# Shaping a minibinder against a Gordonia lipoprotein

Target, a lipoprotein from Gordonia: MRARAAVVLAASTACARPAPDSVDLVVNTAGLRTEVAPGSMQNWAADVSRGDVATVVAKCWTVAPGYIRDRYFRDPTALAAIFAHRPTPAQAGVIWGDHTGPHGYVPWTEGRSDYPCPRVVLGAGERLYTDEYAGHLARRFILRSQGAPVNPGDTAAAYPMVCAFRPGPVTNVERADADRISVTREDLPHGDARWRARAGEVTVMLAIAPTDVCVQSAS

Starting minibinder, 64 residues: MSREEFEEELAEFLRNFLARHSGKKYKDFEDWTLEDLLRAFIPEMIYMTNEDYQEFKRILKKMQ

In silico complex, binder last:
């Protein structure tokens, strides 16, 4: 009995890991009016500042969990430096930092939410859209098509995913396995790319669009 | 305006846009076809400033 009690206390102590070191992430919103909902970026920043990966993964359902770990939690100092910049309103959203270097991008679809989830480039050689990002978009598309969206707010009206330009057929998505997606990227000329996301018998094709990655076809 | 004049004005916008946003020089795009310029433009459109967009719209209005 005493050995079990000591093990339980030691296990509890060993399982009580300190939070990762965090940096107080303060998002500069100078000059923004309605481009992001009031206080919305601070909701995201507060959870990131605490090192609360699980909460951010749950709330940022528009982006992949691996993207979140890599882009929000891998380098807190670099992330904080990006969002300390005065933001630049752009046609498609808001940009923090210099887009030829480390930067963040909040599309206007995210800016309307209470919890926008920025796309982030932390350093040289990184892509804005990773394989994990594309695979997660394919997963969201499959689940939405099957009537089991990852979040009730994940609707076609609020978050369009199908490419606007020359979409191909979408078939057999009811047969797709959203829990087992393998992604391969094909690099195309001039920085363009596409992804093949295989979900069991179904393959979802994804392309870069003017504002995001989009679903080109499924079969 | 003629189709050729429109296409050259659009190509000129795209060369300047890509030079500003890629760190390359205008002359690196000088021999690119309009198709090449448009293909490179799509992945960069999220970085378009409001000033870029107003110029882009100005050029597009000349198609009407």
């Amino acid at each position: 009995m005493r050995a079990r009690a000591a093990v339980v206390l030691a296990a509890s102590t060993a399982c009580a890991r300190p939070a990762p070191d965090s940096v107080d992430l303060v998002v500069n919103t100078a000059g923004l009016r309605t481009e992001v909902a009031p206080g919305s970026m601070q909701n995201w920043a507060a959870d990131v500042s605490r090192g609360d990966v699980a909460t951010v993964v749950a709330k940022c359902w528009t982006v992949a969990p691996g993207y979140i770990r890599d882009r929000y939690f891998r380098d807190p100092t670099a992330l904080a430096a990006i969002f300390a910049h005065r933001p630049t309103p752009a046609q498609a959203g808001v940009i923090w930092g210099d887009h030829t270097g480390p930067h963040g991008y909040v599309p206007w679809t995210e800016g309307r939410s209470d919890y926008p989830c920025p796309r982030v480039v932390l350093g040289a050689g990184e892509r804005l859209y990773t394989d994990e990002y594309a695979g997660h978009l394919a997963r969201r598309f499959i689940l939405r098509s099957q009537g089991a969206p990852v979040n009730p707010g994940d609707t076609a009206a609020a978050y369009p995913m199908v490419c606007a330009f020359r979409p191909g057929p979408v078939t057999n998505v009811e047969r797709a396995d959203a829990d087992r997606i393998s992604v391969t990227r094909e690099d195309l000329p001039h920085g363009d790319a596409r992804w093949r996301a295989r979900a069991g018998e179904v393959t979802v094709m994804l392309a870069i669009a003017p504002t995001d990655v989009c679903v080109q076809s499924a079969s | 305006m003629s189709r050729e004049e429109f296409e050259e004005e659009l190509a000129e916008f795209l060369r300047n846009f890509l030079a500003r946003h890629s760190g390359k020089k205008y002359k690196d795009f000088e021999d690119w076809t309009l198709e090449d310029l448009l293909r490179a433009f799509i992945p960069e459109m999220i970085y378009m400033t409001n000033e870029d967009y107003q110029e882009f719209k100005r050029i597009l209005k000349k198609m009407q």

The site combines strands and loops of the target. The binder's third helix runs past target His190 and Asp192, across Ile208 to Pro210, and on to a patch formed by Ile95, His99, His103 and Tyr105. The following loop and fourth helix meet target Gln91.

Every structure and binding outcome here comes from computation, not experiment. Each mutant is built on the best design so far, the incumbent, and compared with it.

## The later turns of helix 3

Does I46P make a better, worse or equivalent binder? A far worse one, by prediction. Binder Ile46 packs against target Tyr105 and Thr211, whereas the mutant has no reliable placement. Proline lacks a backbone amide hydrogen and has less reach, so it may disturb both helix and packing.

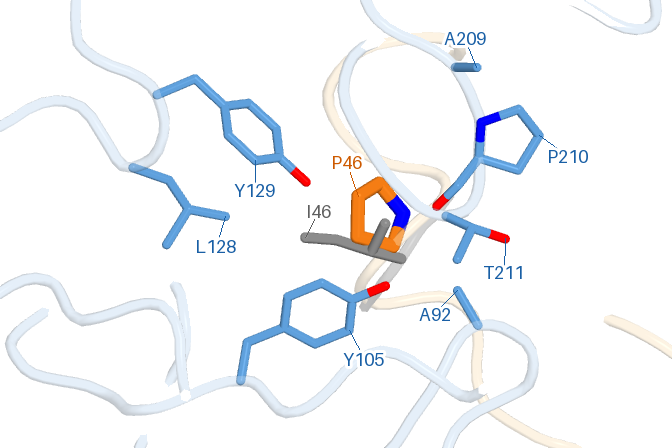
I46P near target Tyr105 and Thr211, with the old side chain gray, the new one orange and target residues blue. The close-ups each come from a single predicted structure, whose polar contacts are dashed; the description keeps to bonds found in a majority of the models.

How does M45Y+Y47R affect complex formation? It is predicted to be strongly disfavoured. Binder Met45 rests on target Pro210, while Tyr47 lies against target Ile95, His99 and His103 and hydrogen-bonds to His103. No convincing complex emerges for the mutant. A flexible, charged arginine may replace that ring poorly, but either substitution could be responsible.

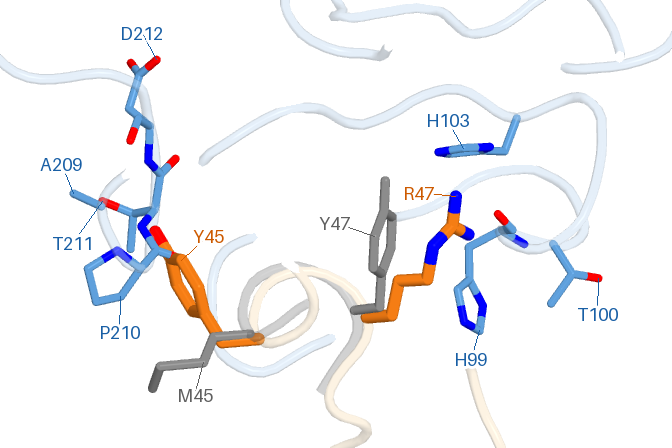
M45Y+Y47R laid onto the earlier design's pose, near target His99, His103 and Pro210.

What is the binding outcome of Y47V? Predicted binding is severely impaired, and the mutant's position becomes uncertain. This time binder Tyr47 changes alone. Valine is probably too short to span target Ile95, His99 and His103, and its side chain cannot hydrogen-bond.

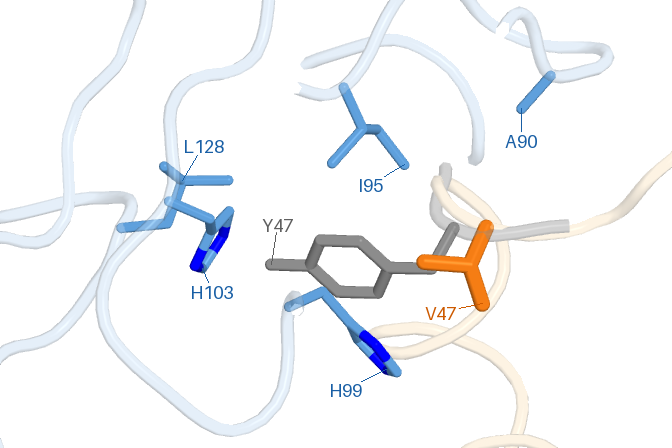
Y47V beside target Ile95, His99 and His103.

Is P43V better, worse or equivalent? It is a better predicted binder and becomes the incumbent. Binder Pro43 contacts target Ile208; valine instead sits against Gly191 and Asp192, while binder Ala40 loses its packing with target His190. The gain may reflect the new fit, relief from a proline within the helix, or both.

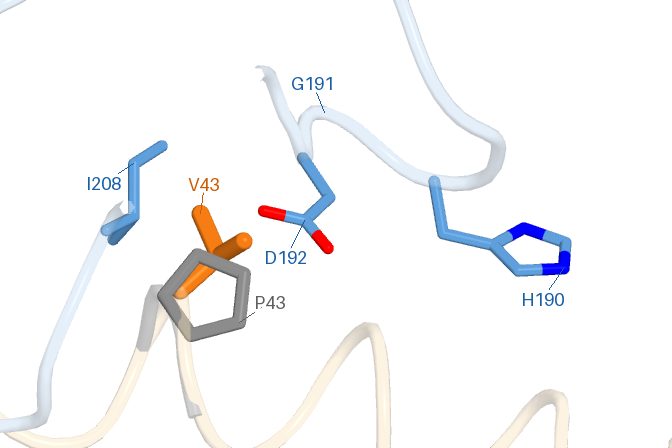
P43V among target Gly191, Asp192 and Ile208.

What does I46K+Y53H do to complex formation? It is predicted to be disfavoured. Binder Lys46 keeps the incumbent's contact with target Tyr105 and backbone hydrogen bond to Pro210, trading Thr211 for Leu128 and Tyr129. Binder His53 still touches target Gln91 and adds a hydrogen bond. Placing a charge among largely nonpolar side chains may outweigh these additions, though neither substitution is tested alone.

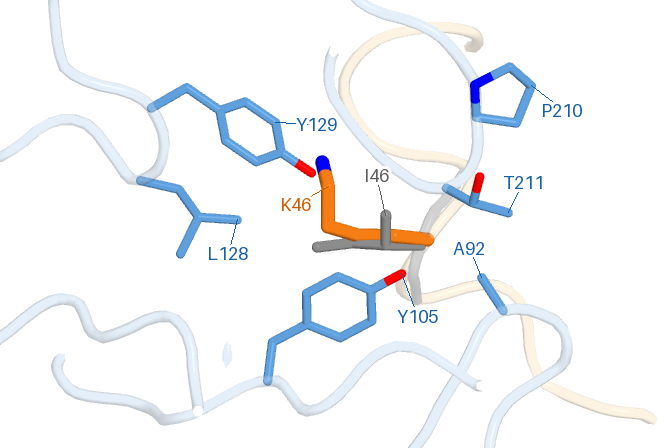
I46K near target Tyr105, Leu128 and Tyr129.

How does binding fare with Y47Q+Y53H? It is computed to be greatly impaired. The mutant finds no dependable arrangement to replace the contacts of binder Tyr47 and Tyr53. Glutamine can hydrogen-bond but lacks a broad ring, which may matter against target Ile95 and the nearby histidines. Y53H could also contribute.

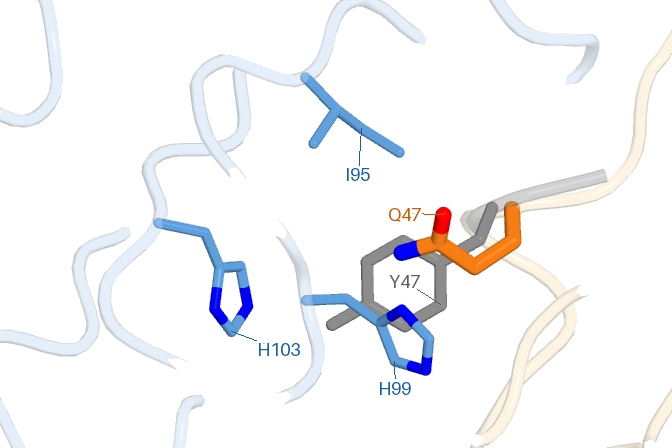
Y47Q beside target Ile95, His99 and His103.

Does Y47H+T49S give a better, worse or equivalent binder? The prediction is a worse one. Binder His47 retains tyrosine's packing partners but loses the hydrogen bond to target His103; residue 49 only grazes target Gln91 either way. Binder His21 and Ile46 also lose hydrogen bonds to target His99 and Pro210, respectively, and Ile46 exchanges target Thr211 for Ile95. A smaller ring seems only a partial replacement.

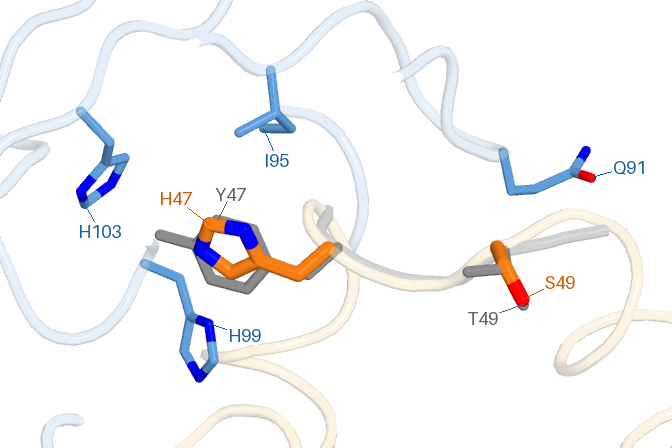
Y47H+T49S near target Gln91, Ile95, His99 and His103.

## Along helix 3, from target His190 to Pro210

How does complex formation respond to R39K+I46Y? It is expected to be disfavoured. Binder Arg39 contacts target Pro189 and forms a salt bridge with Asp192, but lysine merely brushes His190. Binder Tyr46 reaches further, to target Ile95, Leu128 and His103, hydrogen-bonding to the last, and binder Ala40 regains target His190. Losing the salt bridge may outweigh these gains, or tyrosine may fit awkwardly.

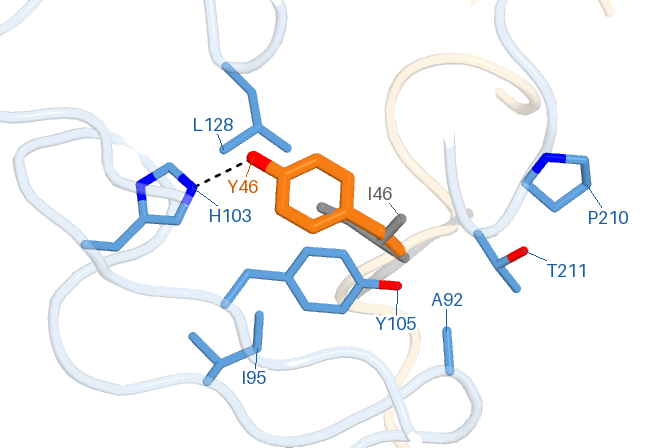
I46Y among target Ile95, His103, Tyr105 and Leu128.

What happens to binding with R39A+V43I? Modelled binding is sharply impaired, with no trustworthy complex to inspect. Alanine cannot reproduce binder Arg39's salt bridge, and isoleucine may crowd target Gly191 and Asp192, where valine fits. The two effects cannot be separated.

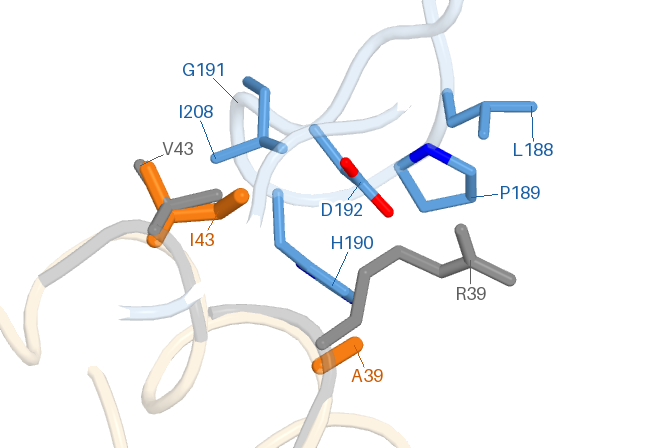
R39A+V43I near target Pro189, Gly191 and Asp192.

Is the D36E mutant better, worse or equivalent? It is predicted to bind worse. Binder Asp36 hydrogen-bonds to target His190, while glutamate touches that residue without the bond. Binder Arg39 also loses packing against target Asp192. With charge unchanged, the extra methylene probably misplaces the carboxylate.

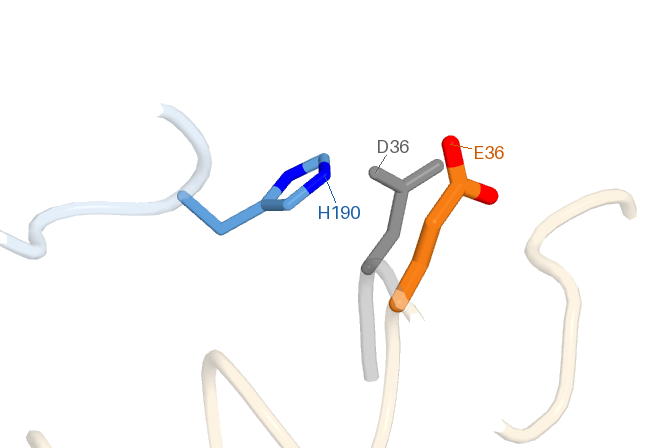
D36E beside target His190.

What effect does I42L+I46W have on complex formation? It is predicted to be heavily disfavoured. Binder Ile42 lies against target Ile208 and Ala209, and binder Ile46 against target Tyr105, but the mutant cannot be placed with confidence. Both replacements are hydrophobic, so shape is the likelier problem, through tryptophan's bulk or leucine's different branching.

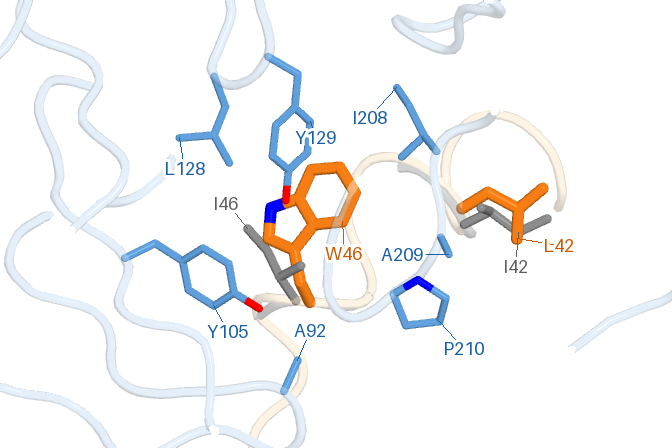
I42L+I46W near target Tyr105, Ile208 and Ala209.

What is the binding outcome of A40L+M45S? Predicted binding is impaired. Binder Leu40 meets target His190 more fully than alanine does, and Ser45 still touches target Pro210. However, binder Ile42 loses target Ala209, and hydrogen bonds from binder His21 to target His99 and binder Ile46 to target Pro210 disappear. These scattered losses suggest a shift in how the binder sits.

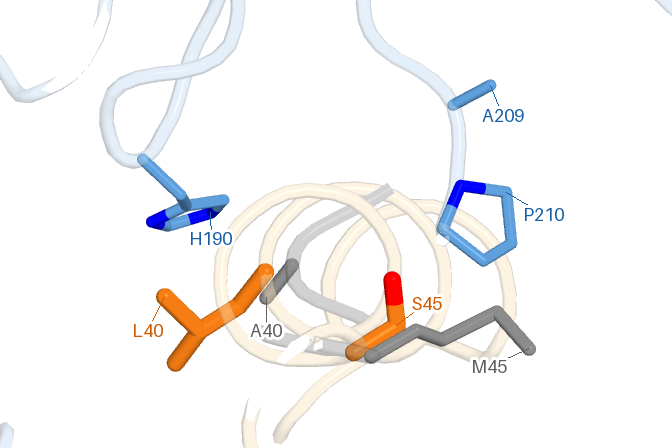
A40L+M45S with target His190, Ala209 and Pro210.

Does R39H+E44K make a better, worse or equivalent binder? A far better one, by prediction, and both substitutions join P43V in the incumbent. Binder His39 replaces the salt bridge to target Asp192 with a hydrogen bond, keeps Pro189 and adds Leu188. It may also relieve repulsion between the former arginine and target Arg194. Binder Lys44 only skims target His99, where glutamate has no steady contact, but its charge reversal could contribute. Elsewhere, binder Ala40 regains target His190 and Ile42 adds target Asp192 and Pro210, although binder Ile46 loses its backbone bond to Pro210.

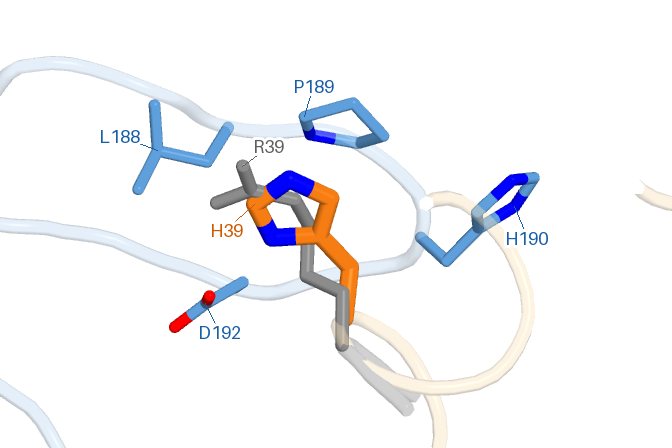
R39H among target Leu188, Pro189, His190 and Asp192.

## Opposite target Pro210

How does M45A+F56L affect complex formation? It is predicted to be favoured, and both substitutions carry forward. Binder Ala45 still contacts target Pro210, while residue 56 has no lasting target contact before or after. Binder Ile46, Tyr47 and Met48 lose packing with target Thr211, His103 and Gln91, respectively, so the contacts do not explain the gain. Alanine's preference for helices or altered packing within the binder might.

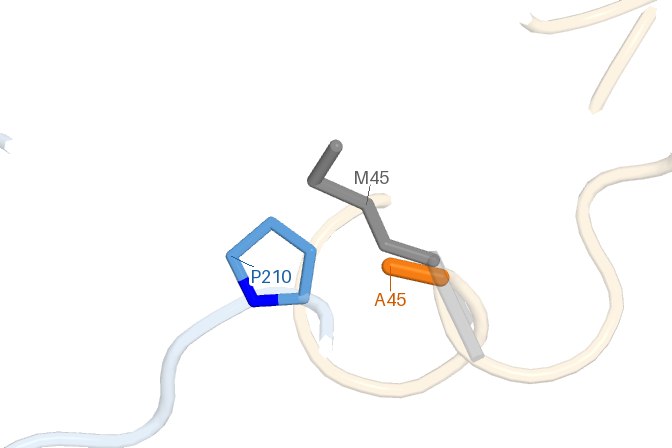
M45A beside target Pro210.

How does binding fare with A45L? It is computed to be severely impaired, so alanine stays. Binder Leu45 also touches target Pro210, but binder Ile42 loses that contact, even as His21, Tyr47 and Met48 recover packing elsewhere. Since the longer methionine is tolerated in earlier incumbents, leucine's branched shape is a more plausible cause than size alone.

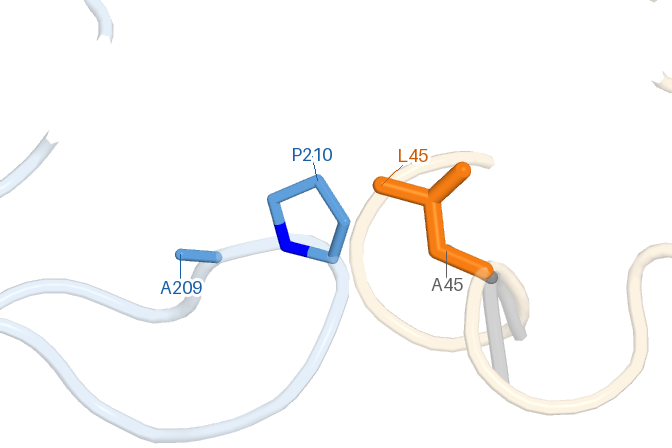
A45L beside target Ala209 and Pro210.

## The whole interface

The best design carries R39H+P43V+E44K+M45A+F56L. Its interface is confidently modelled, and it is predicted to bind far better than the start.

Final sequence: MSREEFEEELAEFLRNFLARHSGKKYKDFEDWTLEDLLHAFIVKAIYMTNEDYQELKRILKKMQ

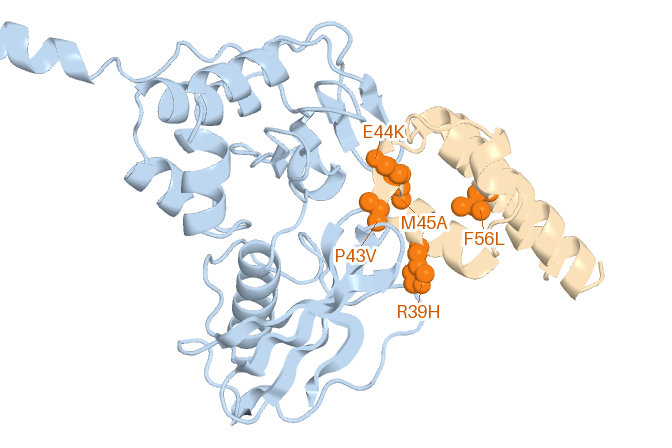
The final complex, with the target pale blue, the binder pale orange and side chains that differ from the start as orange spheres.

The predictions favour an interface carried by binder helix 3. Facing target Leu188 to Asp192, they prefer a short hydrogen-bonding aspartate at 36, histidine at 39 and valine over proline at 43. The evidence for His39 is shared with Lys44. Facing target Ile208 to Pro210 and Tyr105, they favour nonpolar isoleucines at 42 and 46 and a small alanine at 45, introduced together with Leu56. Binder position 47 does best with tyrosine, which offers both a ring for packing and a hydrogen bond to target His103.

The clearest things to avoid in the binder are glutamate at 36, leucine at 45, proline at 46 and valine at 47. Paired substitutions also caution against charged or aromatic residues at 46 and against losing position 39's link to target Asp192. Additional contacts alone do not ensure better predicted binding.